Sequence Changes in a Minibinder for a Bacteroidota HAD Family Phosphatase

Target, a HAD family phosphatase from Bacteroidota: MEMLKGIRNIIFDLGGVLLNIDPKKTIEAFGQLGMEQLIGDKGLTYDHEIFYLMEQGKVSPEEFRNGVRSLLPGVVSDDEIDTAWTAMLIDFPAIRVGLIQKLRADFGIYLFSNTNAIHVTKYQSIFRKQHEFEVSSLFEIAFHSNEIGYRKPTPESFQEIIRLSGINPEESLFIDDSLQNVEGAIACGLKGYWLEPGQKVEGIFQEYL

Starting minibinder: MSEKERRKEVLRFLLGLFRYAFEDEWNELEEKYSEETGLPPGDPKVLALIFEDYFGELAEENPFYAKLLRAFIEDIQ

Co-folded model of the target and the binder:
């Protein structure tokens, strides 16, 4: 509770904080779509800018799908590509939803996620199916990196969400499972809490459970 | 695109997706192995240690990851 002293707003990360994710499911799903059979040629790099460009809104869903389609054998539908790409998005535990609903009585609640348009549509659908109301009702504003044009931990990303929300950073707590993102937030004047590996967000708000 | 180019781009996509999807763990391991070896971040030997650490267990149970690891190791030689 010391972390909440003087706090009026809480900004949550999405993946690995509110939304359970498993990235292996997406990697394996692309393998299953036909990429596994193409593994074995030499001459590699281990980095691909397309994912980071999507998080900045610089690559559209259709550009991403066409890029993937060009790599795969045969005809692959948009739905098959999107299913593989979103396979990593698992669920929203009910205890976390209830936590946010209780925190809203005392705090301004915000979301800030490094994400892309395909994942935004999917996580909204997962939530609606699981909890039968719109996830947007949990937050004053849900910030998505692809929509604001900046990804965490850049200074521009935190400066932009502070500007758009009008929050006082000295009274605002940023919670993220990425230490680099927490450090970036602190450098911009926010209070920060690093949700360390193995910690659950509901475990740090015991009084609100 | 030639078949050879397609195969390179598929592997780049999959390894790039891995690095992207596990960005925090990747950065942590890269710092760890760069420090342990005395080699700079991005050095092929550092990258090999990262892939072996993370893929090693997966590769034993899933031939997909074994193919990825083998392709990467062959590339850095």
């Amino acid at each position: 509770m010391e972390m909440l002293k003087g706090i009026r707003n809480i900004i949550f990360d999405l993946g690995g904080v509110l939304l359970n994710i498993d990235p292996k499911k997406t990697i394996e799903a692309f393998g299953q779509l036909g990429m596994e059979q193409l593994i074995g040629d030499k001459g590699l790099t281990y980095d691909h800018e397309i994912f980071y460009l999507m998080e900045q809104g610089k690559v559209s869903p259709e550009e991403f799908r066409n890029g993937v389609r060009s790599l795969l054998p045969g005809v692959v539908s948009d739905d098959e590509i999107d299913t593989a790409w979103t396979a990593m998005l698992i669920d929203f535990p009910a205890i976390r939803v209830g936590l946010i609903q209780k925190l809203r009585a005392d705090f301004g609640i915000y979301l800030f996620s490094n994400t892309n348009a395909i994942h935004v549509t999917k996580y909204q659908s997962i939530f609606r199916k699981q909890h039968e109301f719109e996830v947007s009702s949990l937050f004053e504003i849900a910030f998505h990196s692809n929509e604001i044009g900046y990804r965490k931990p850049t200074p521009e990303s935190f400066q932009e969400i502070i500007r758009l929300s009008g929050i006082n950073p000295e009274e605002s707590l940023f919670i993220d499972d990425s230490l680099q993102n927490v450090e970036g937030a602190i450098a911009c004047g926010l209070k920060g809490y690093w949700l360390e590996p193995g910690q659950k967000v509901e475990g740090i708000f015991q009084e609100y459970l | 695109m030639s078949e050879k180019e397609r195969r390179k781009e598929v592997l780049r996509f999959l390894l790039g997706l891995f690095r992207y999807a596990f960005e925090d763990e990747w950065n942590e391991l890269e710092e760890k192995y760069s420090e342990e070896t005395g080699l700079p971040p991005g050095d092929p030997k550092v990258l090999a240690l990262i892939f072996e650490d993370y893929f090693g267990e997966l590769a034993e149970e899933n031939p997909f990851y074994a193919k990825l690891l083998r392709a990467f190791i062959e590339d850095i030689q």

All structures are computed, and each change's effect is inferred from a model's assessment of the interface rather than measured.

(1) The binder changes Arg7→Phe and Leu17→Tyr together are predicted to impair binding severely. Both lie in helix 1, where Arg7 hydrogen-bonds to the backbone of target Leu38 and Leu17 sits among target Thr26, Ile27, Phe30, Phe51 and Trp85. The mutant cannot be placed reliably, leaving each change's share unknown. The starting design remains the parent sequence.

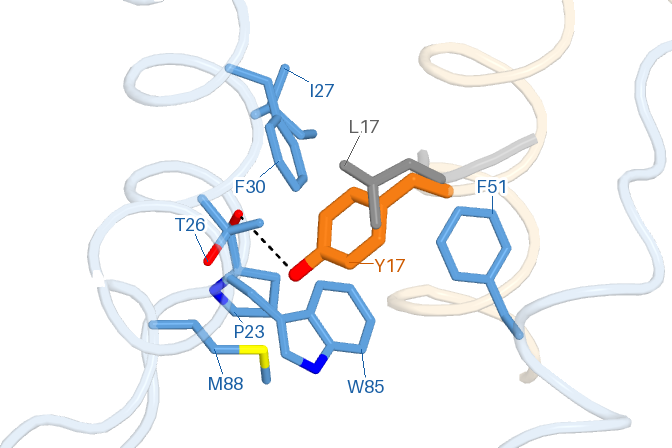
Leu17→Tyr near target Ile27, Phe30, Phe51 and Trp85, with the old side chain gray, the new one orange and target residues blue. Only one of the repeated predictions is pictured each time, with dashes for its possible hydrogen bonds; a bond that most other predictions lack is treated as absent in the text.

(2) Lys8→Arg, in helix 1, comes out ahead in the prediction. The lysine lies against target Lys42, whereas the arginine rests on Leu44 of the same loop. Moving a positive charge away from another may account for the gain. This mutant becomes the parent sequence.

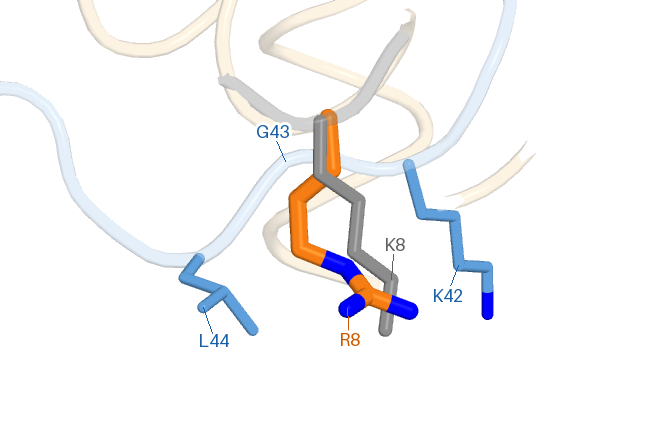
Lys8→Arg beside target Lys42, Gly43 and Leu44.

(3) With Leu47→Gln in helix 2, the mutant is a poorer predicted binder. Leucine packs against target Tyr46, which glutamine only grazes, suggesting that the ring prefers a nonpolar neighbor. Binder Arg12 also loses its hydrogen bond to the backbone of target Asp47, although binder Asn62 gains one to target Glu28. The change is discarded.

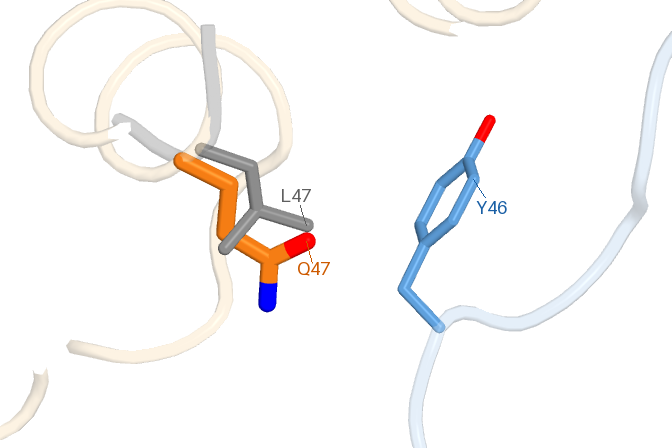
Leu47→Gln beside target Tyr46.

(4) Glu74→Asp leaves predicted binding essentially unchanged. Neither side chain at this helix 3 position makes lasting contact with the target, and shortening it preserves the charge. The parent sequence keeps Glu74.

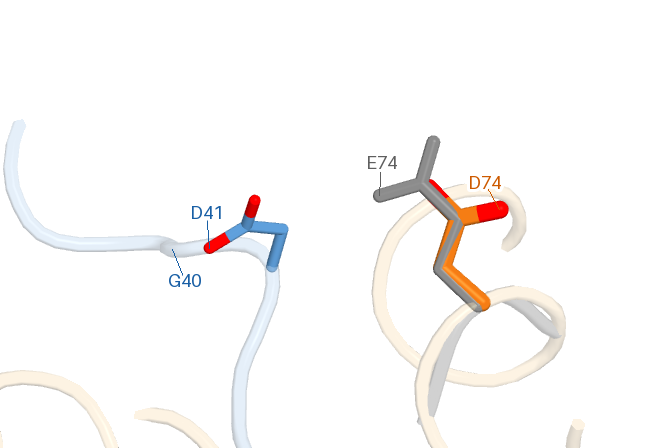
Glu74→Asp with target Gly40 and Asp41.

(5) The helix 1 mutant Val10→Trp is inferior by the score. Valine fits against target Met35 and Leu38. Tryptophan instead reaches target Phe30, Gln37, Val68, Leu71 and Leu72 and hydrogen-bonds to the Gly34 backbone, while binder Arg6 and Arg7 lose their packing on target Leu38. The bulky ring probably disturbs the fit despite touching more of the target, and valine stays.

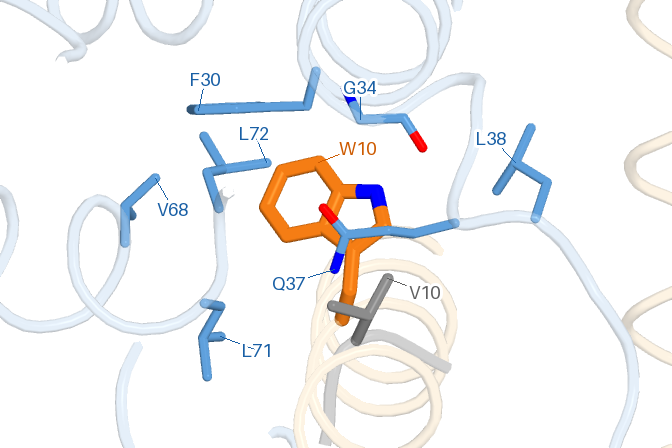
Val10→Trp among target Phe30, Gly34, Leu38 and Leu71.

(6) Phe64→Asn, in binder helix 3, falls far behind in the prediction. The phenylalanine covers target Ile27, Glu28, Gly31, Glu36 and Ile39, and with asparagine no dependable complex emerges. A small polar amide presumably cannot replace this broad nonpolar surface, so the change is dropped.

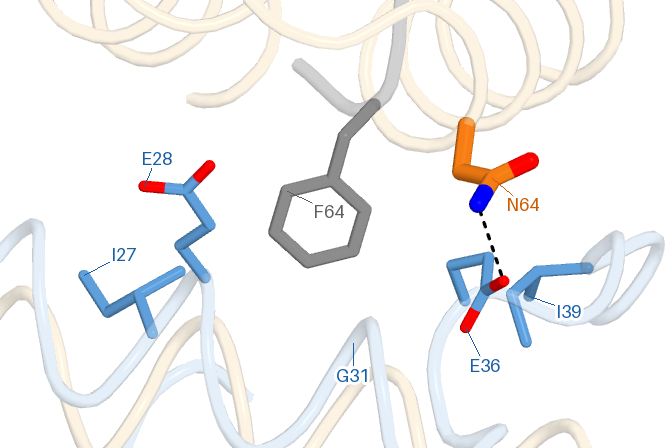
Phe64→Asn near target Ile27, Glu28, Gly31, Glu36 and Ile39.

(7) Combining Phe22→Tyr in helix 1 with Leu58→Phe in helix 2 makes little difference to predicted binding. Tyrosine preserves the packing on target Pro23 and Ile27, and trades packing on Lys24 for a hydrogen bond to its backbone. Binder residue 58 touches target Lys24 in either form. Both sites appear tolerant, though opposing effects could cancel, and neither change is kept.

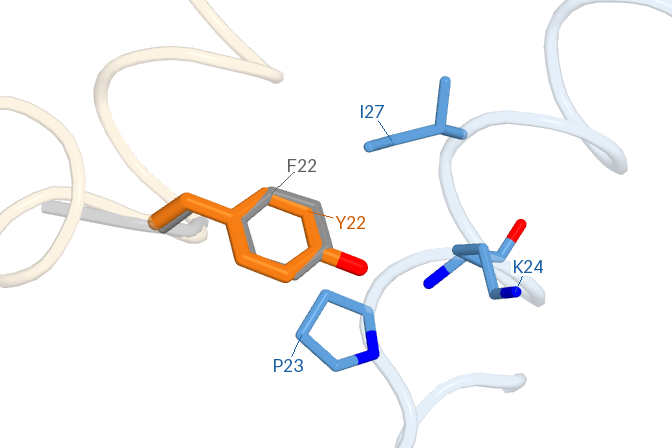
Phe22→Tyr beside target Pro23, Lys24 and Ile27.

(8) The mutant carrying Gly42→Ala and Leu68→Lys is a much poorer predicted binder. Binder Gly42, in a loop, only brushes target Tyr46, while Leu68 in helix 3 packs against target Ile39. The mutant's placement is too uncertain to interpret. Alanine may strain the loop, or lysine may put a charge on a nonpolar surface; both are set aside.

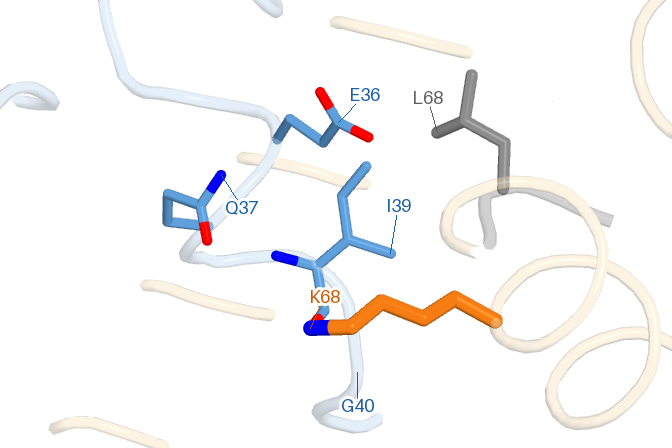
Leu68→Lys, laid onto the parent sequence's pose, near target Glu36, Gln37, Ile39 and Gly40.

(9) Leu17→Tyr, now made alone, is predicted to impair binding. Tyrosine retains most of leucine's partners but exchanges target Phe30 for Pro23. Binder Tyr20 also loses contact with target Trp85, and binder Phe22 with target Ile27. The pocket seems better sized for leucine, which is retained. The milder penalty than in the first mutant suggests that Arg7→Phe contributed there, although the parent sequences differ.

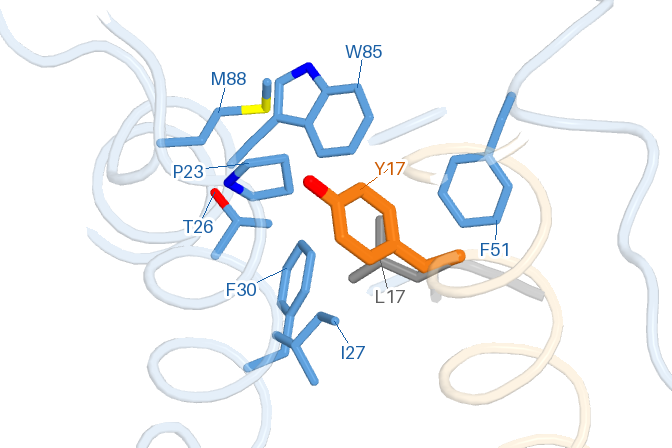
Leu17→Tyr among target Pro23, Ile27, Phe30, Phe51 and Trp85.

(10) Leu14→Tyr, in helix 1, comes out behind in the prediction. Leucine contacts target Met35 and Ile39; tyrosine leaves Ile39 for Ile27 and hydrogen-bonds to the backbones of Ile27 and Gly31. Packing is lost between binder Tyr20 and target Tyr52, and between binder Leu47 and target Tyr46. The new bonds apparently do not repay the cost of accommodating a ring, and Leu14 remains.

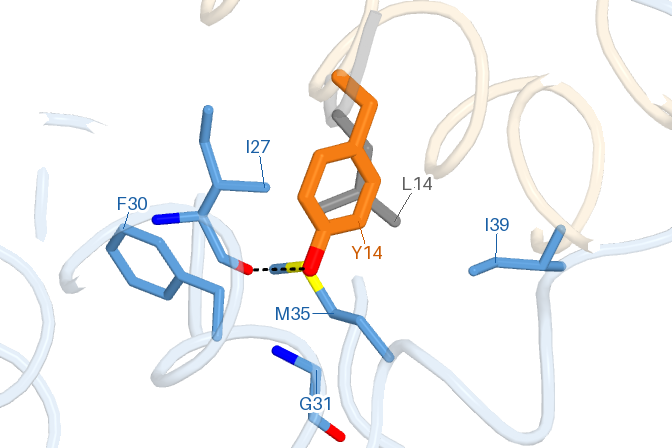
Leu14→Tyr among target Ile27, Gly31, Met35 and Ile39.

(11) Together, Glu3→Ala and Arg6→Met in helix 1 are far inferior by the score. Glu3 has no persistent target partner, but Arg6 lies against target Leu38 and Leu71 and hydrogen-bonds to the Ser70 backbone, a bond methionine's side chain cannot supply. That loss could matter, but the mutant yields no trustworthy arrangement and the changes cannot be separated. Neither is carried forward.

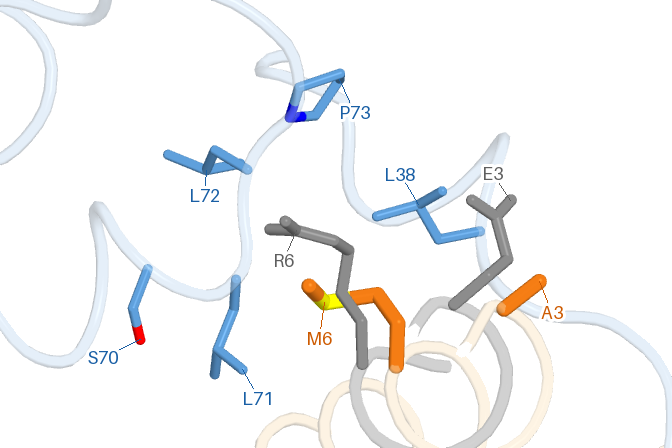
Arg6→Met and Glu3→Ala near target Leu38, Ser70 and Leu71.

(12) Leu11→Thr is predicted to improve binding greatly. In the parent sequence, this helix 1 leucine touches target Gly43. Threonine hydrogen-bonds to the backbone of target Gly40 and packs against Leu44. A short side chain bearing both a hydroxyl and a methyl group plausibly suits a loop that offers backbone polar groups beside a leucine. The mutant becomes the parent sequence.

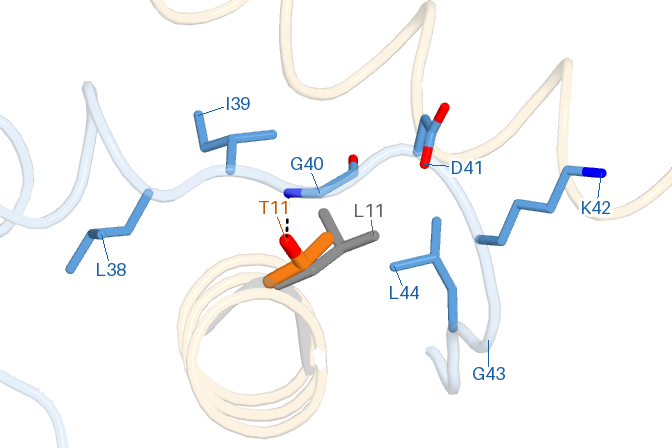
Leu11→Thr beside the target loop containing Gly40, Gly43 and Leu44.

(13) Arg6→Gln in helix 1 and Tyr65→Ile in helix 3 jointly give a better predicted binder. Glutamine keeps arginine's contact with target Leu38 and its hydrogen bond to the Leu71 backbone, but gives up the bond to Ser70 and the packing on Leu71. Isoleucine stays against target Ile27 and adds Lys24, while losing tyrosine's packing and hydrogen bond with Glu28. Elsewhere, binder Glu23 gains contact with target Tyr52, and binder Lys67 bonds to the backbone of target Glu36. Neither change can be credited alone, and both enter the parent sequence.

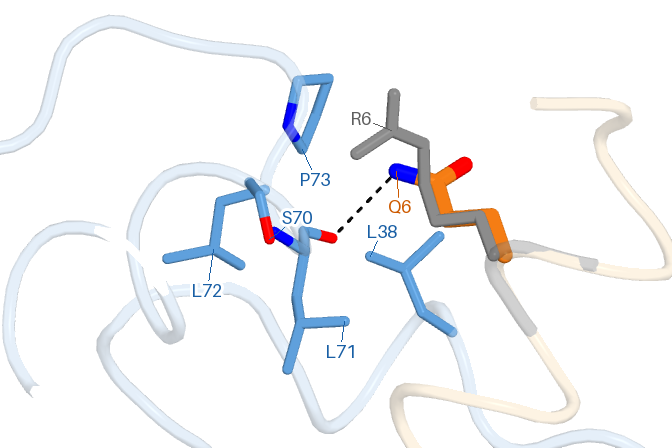
Arg6→Gln near target Leu38, Ser70 and Leu71.

(14) Asp75→Ala, in helix 3, is predicted to impair binding sharply. Aspartate nestles against target Asp41, Lys42 and Leu44 and hydrogen-bonds to the backbones of Gly43 and Leu44. Alanine retains only the packing on Leu44. The carboxylate probably anchors this loop by accepting bonds from its backbone amides, and it is kept.

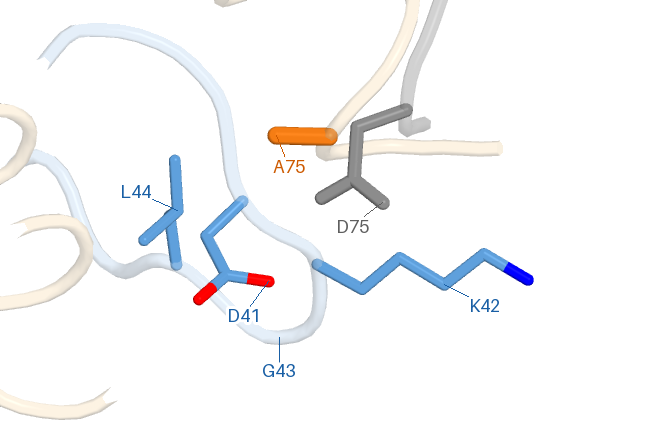
Asp75→Ala beside target Asp41, Lys42, Gly43 and Leu44.

(15) The pair Leu14→Phe and Ile65→Gln comes out far behind in the prediction. Phenylalanine adds target Ile27, Phe30 and Ile39 to leucine's Met35 contact, but binder Phe13 loses target His48 and Phe64, and binder Leu17 loses target Trp85. Glutamine only skims target Lys24 and Glu28, where isoleucine packs on Lys24 and Ile27. Crowding at position 14 would agree with the tyrosine mutant, though lost packing at 65 may contribute. Both changes are discarded.

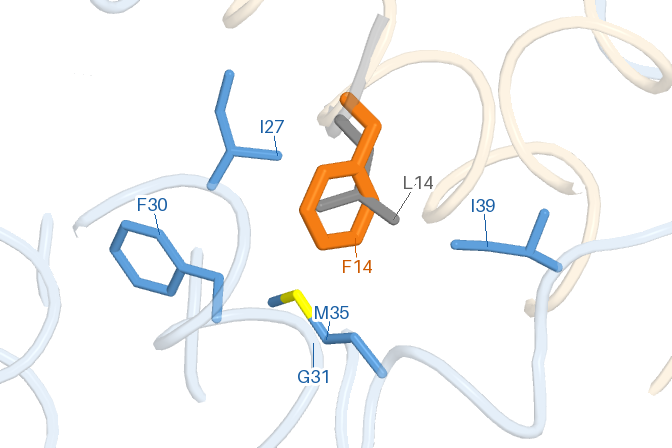
Leu14→Phe among target Ile27, Phe30, Met35 and Ile39.

(16) Leu68→Phe, in helix 3, gives a poorer predicted binder. The ring packs against target Ile39, which leucine now scarcely reaches. However, binder Arg8 and Thr11 lose their packing on target Gly43 and Leu44 respectively, and binder Arg12 loses its bond to the backbone of target Asp47. The added bulk may unsettle this loop, and the parent sequence stands.

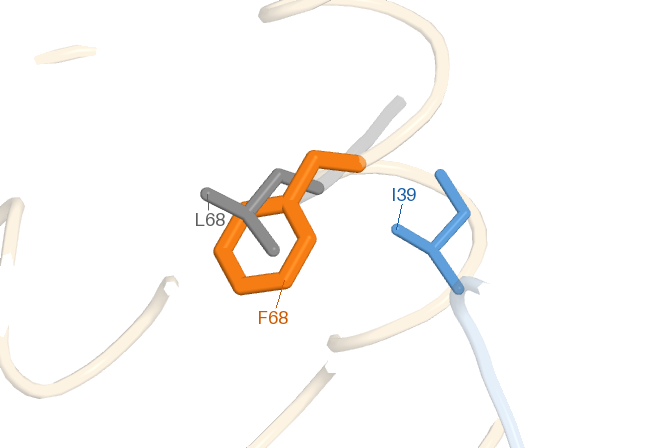
Leu68→Phe beside target Ile39.

The best design carries Arg6→Gln, Lys8→Arg, Leu11→Thr and Tyr65→Ile. It is a far better predicted binder than the starting design, with a confidently modelled interface.

Final sequence: MSEKEQRREVTRFLLGLFRYAFEDEWNELEEKYSEETGLPPGDPKVLALIFEDYFGELAEENPFIAKLLRAFIEDIQ

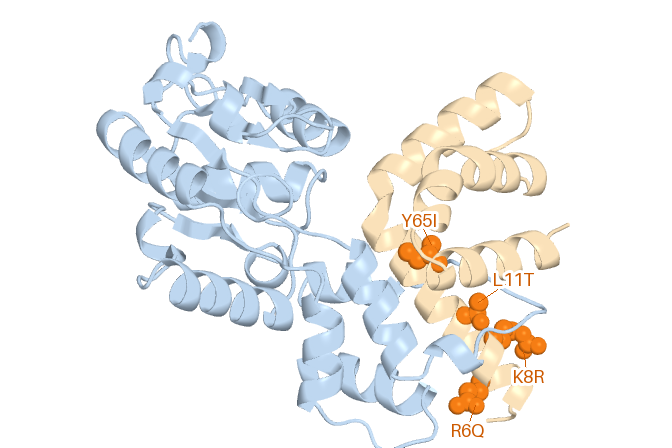
The final complex, with the target pale blue, the binder pale orange and side chains that differ from the start as orange spheres.

The predictions favor a nonpolar helix 1 face with moderately sized side chains at binder Val10, Leu14 and Leu17, set against target Met35, Leu38, Phe30 and Phe51. Binder Phe13 and Tyr20 also pack extensively, although neither was varied. Beyond that helix, they favor an aromatic ring at binder position 64, over target Ile27 and Ile39, and leucine at 47, against target Tyr46.

Along the target loop from Gly40 to Leu44, the preferred partners are short side chains that hydrogen-bond to its backbone, binder Thr11 and Asp75, with arginine rather than lysine at position 8. Gln6 and Ile65 are supported only as a pair. The changes to avoid are aromatic rings at binder positions 10, 14, 17 and 68, polar amides at 47 and 64, and loss of the carboxylate at 75. Extra contacts made by a larger side chain tend to cost its neighbors theirs.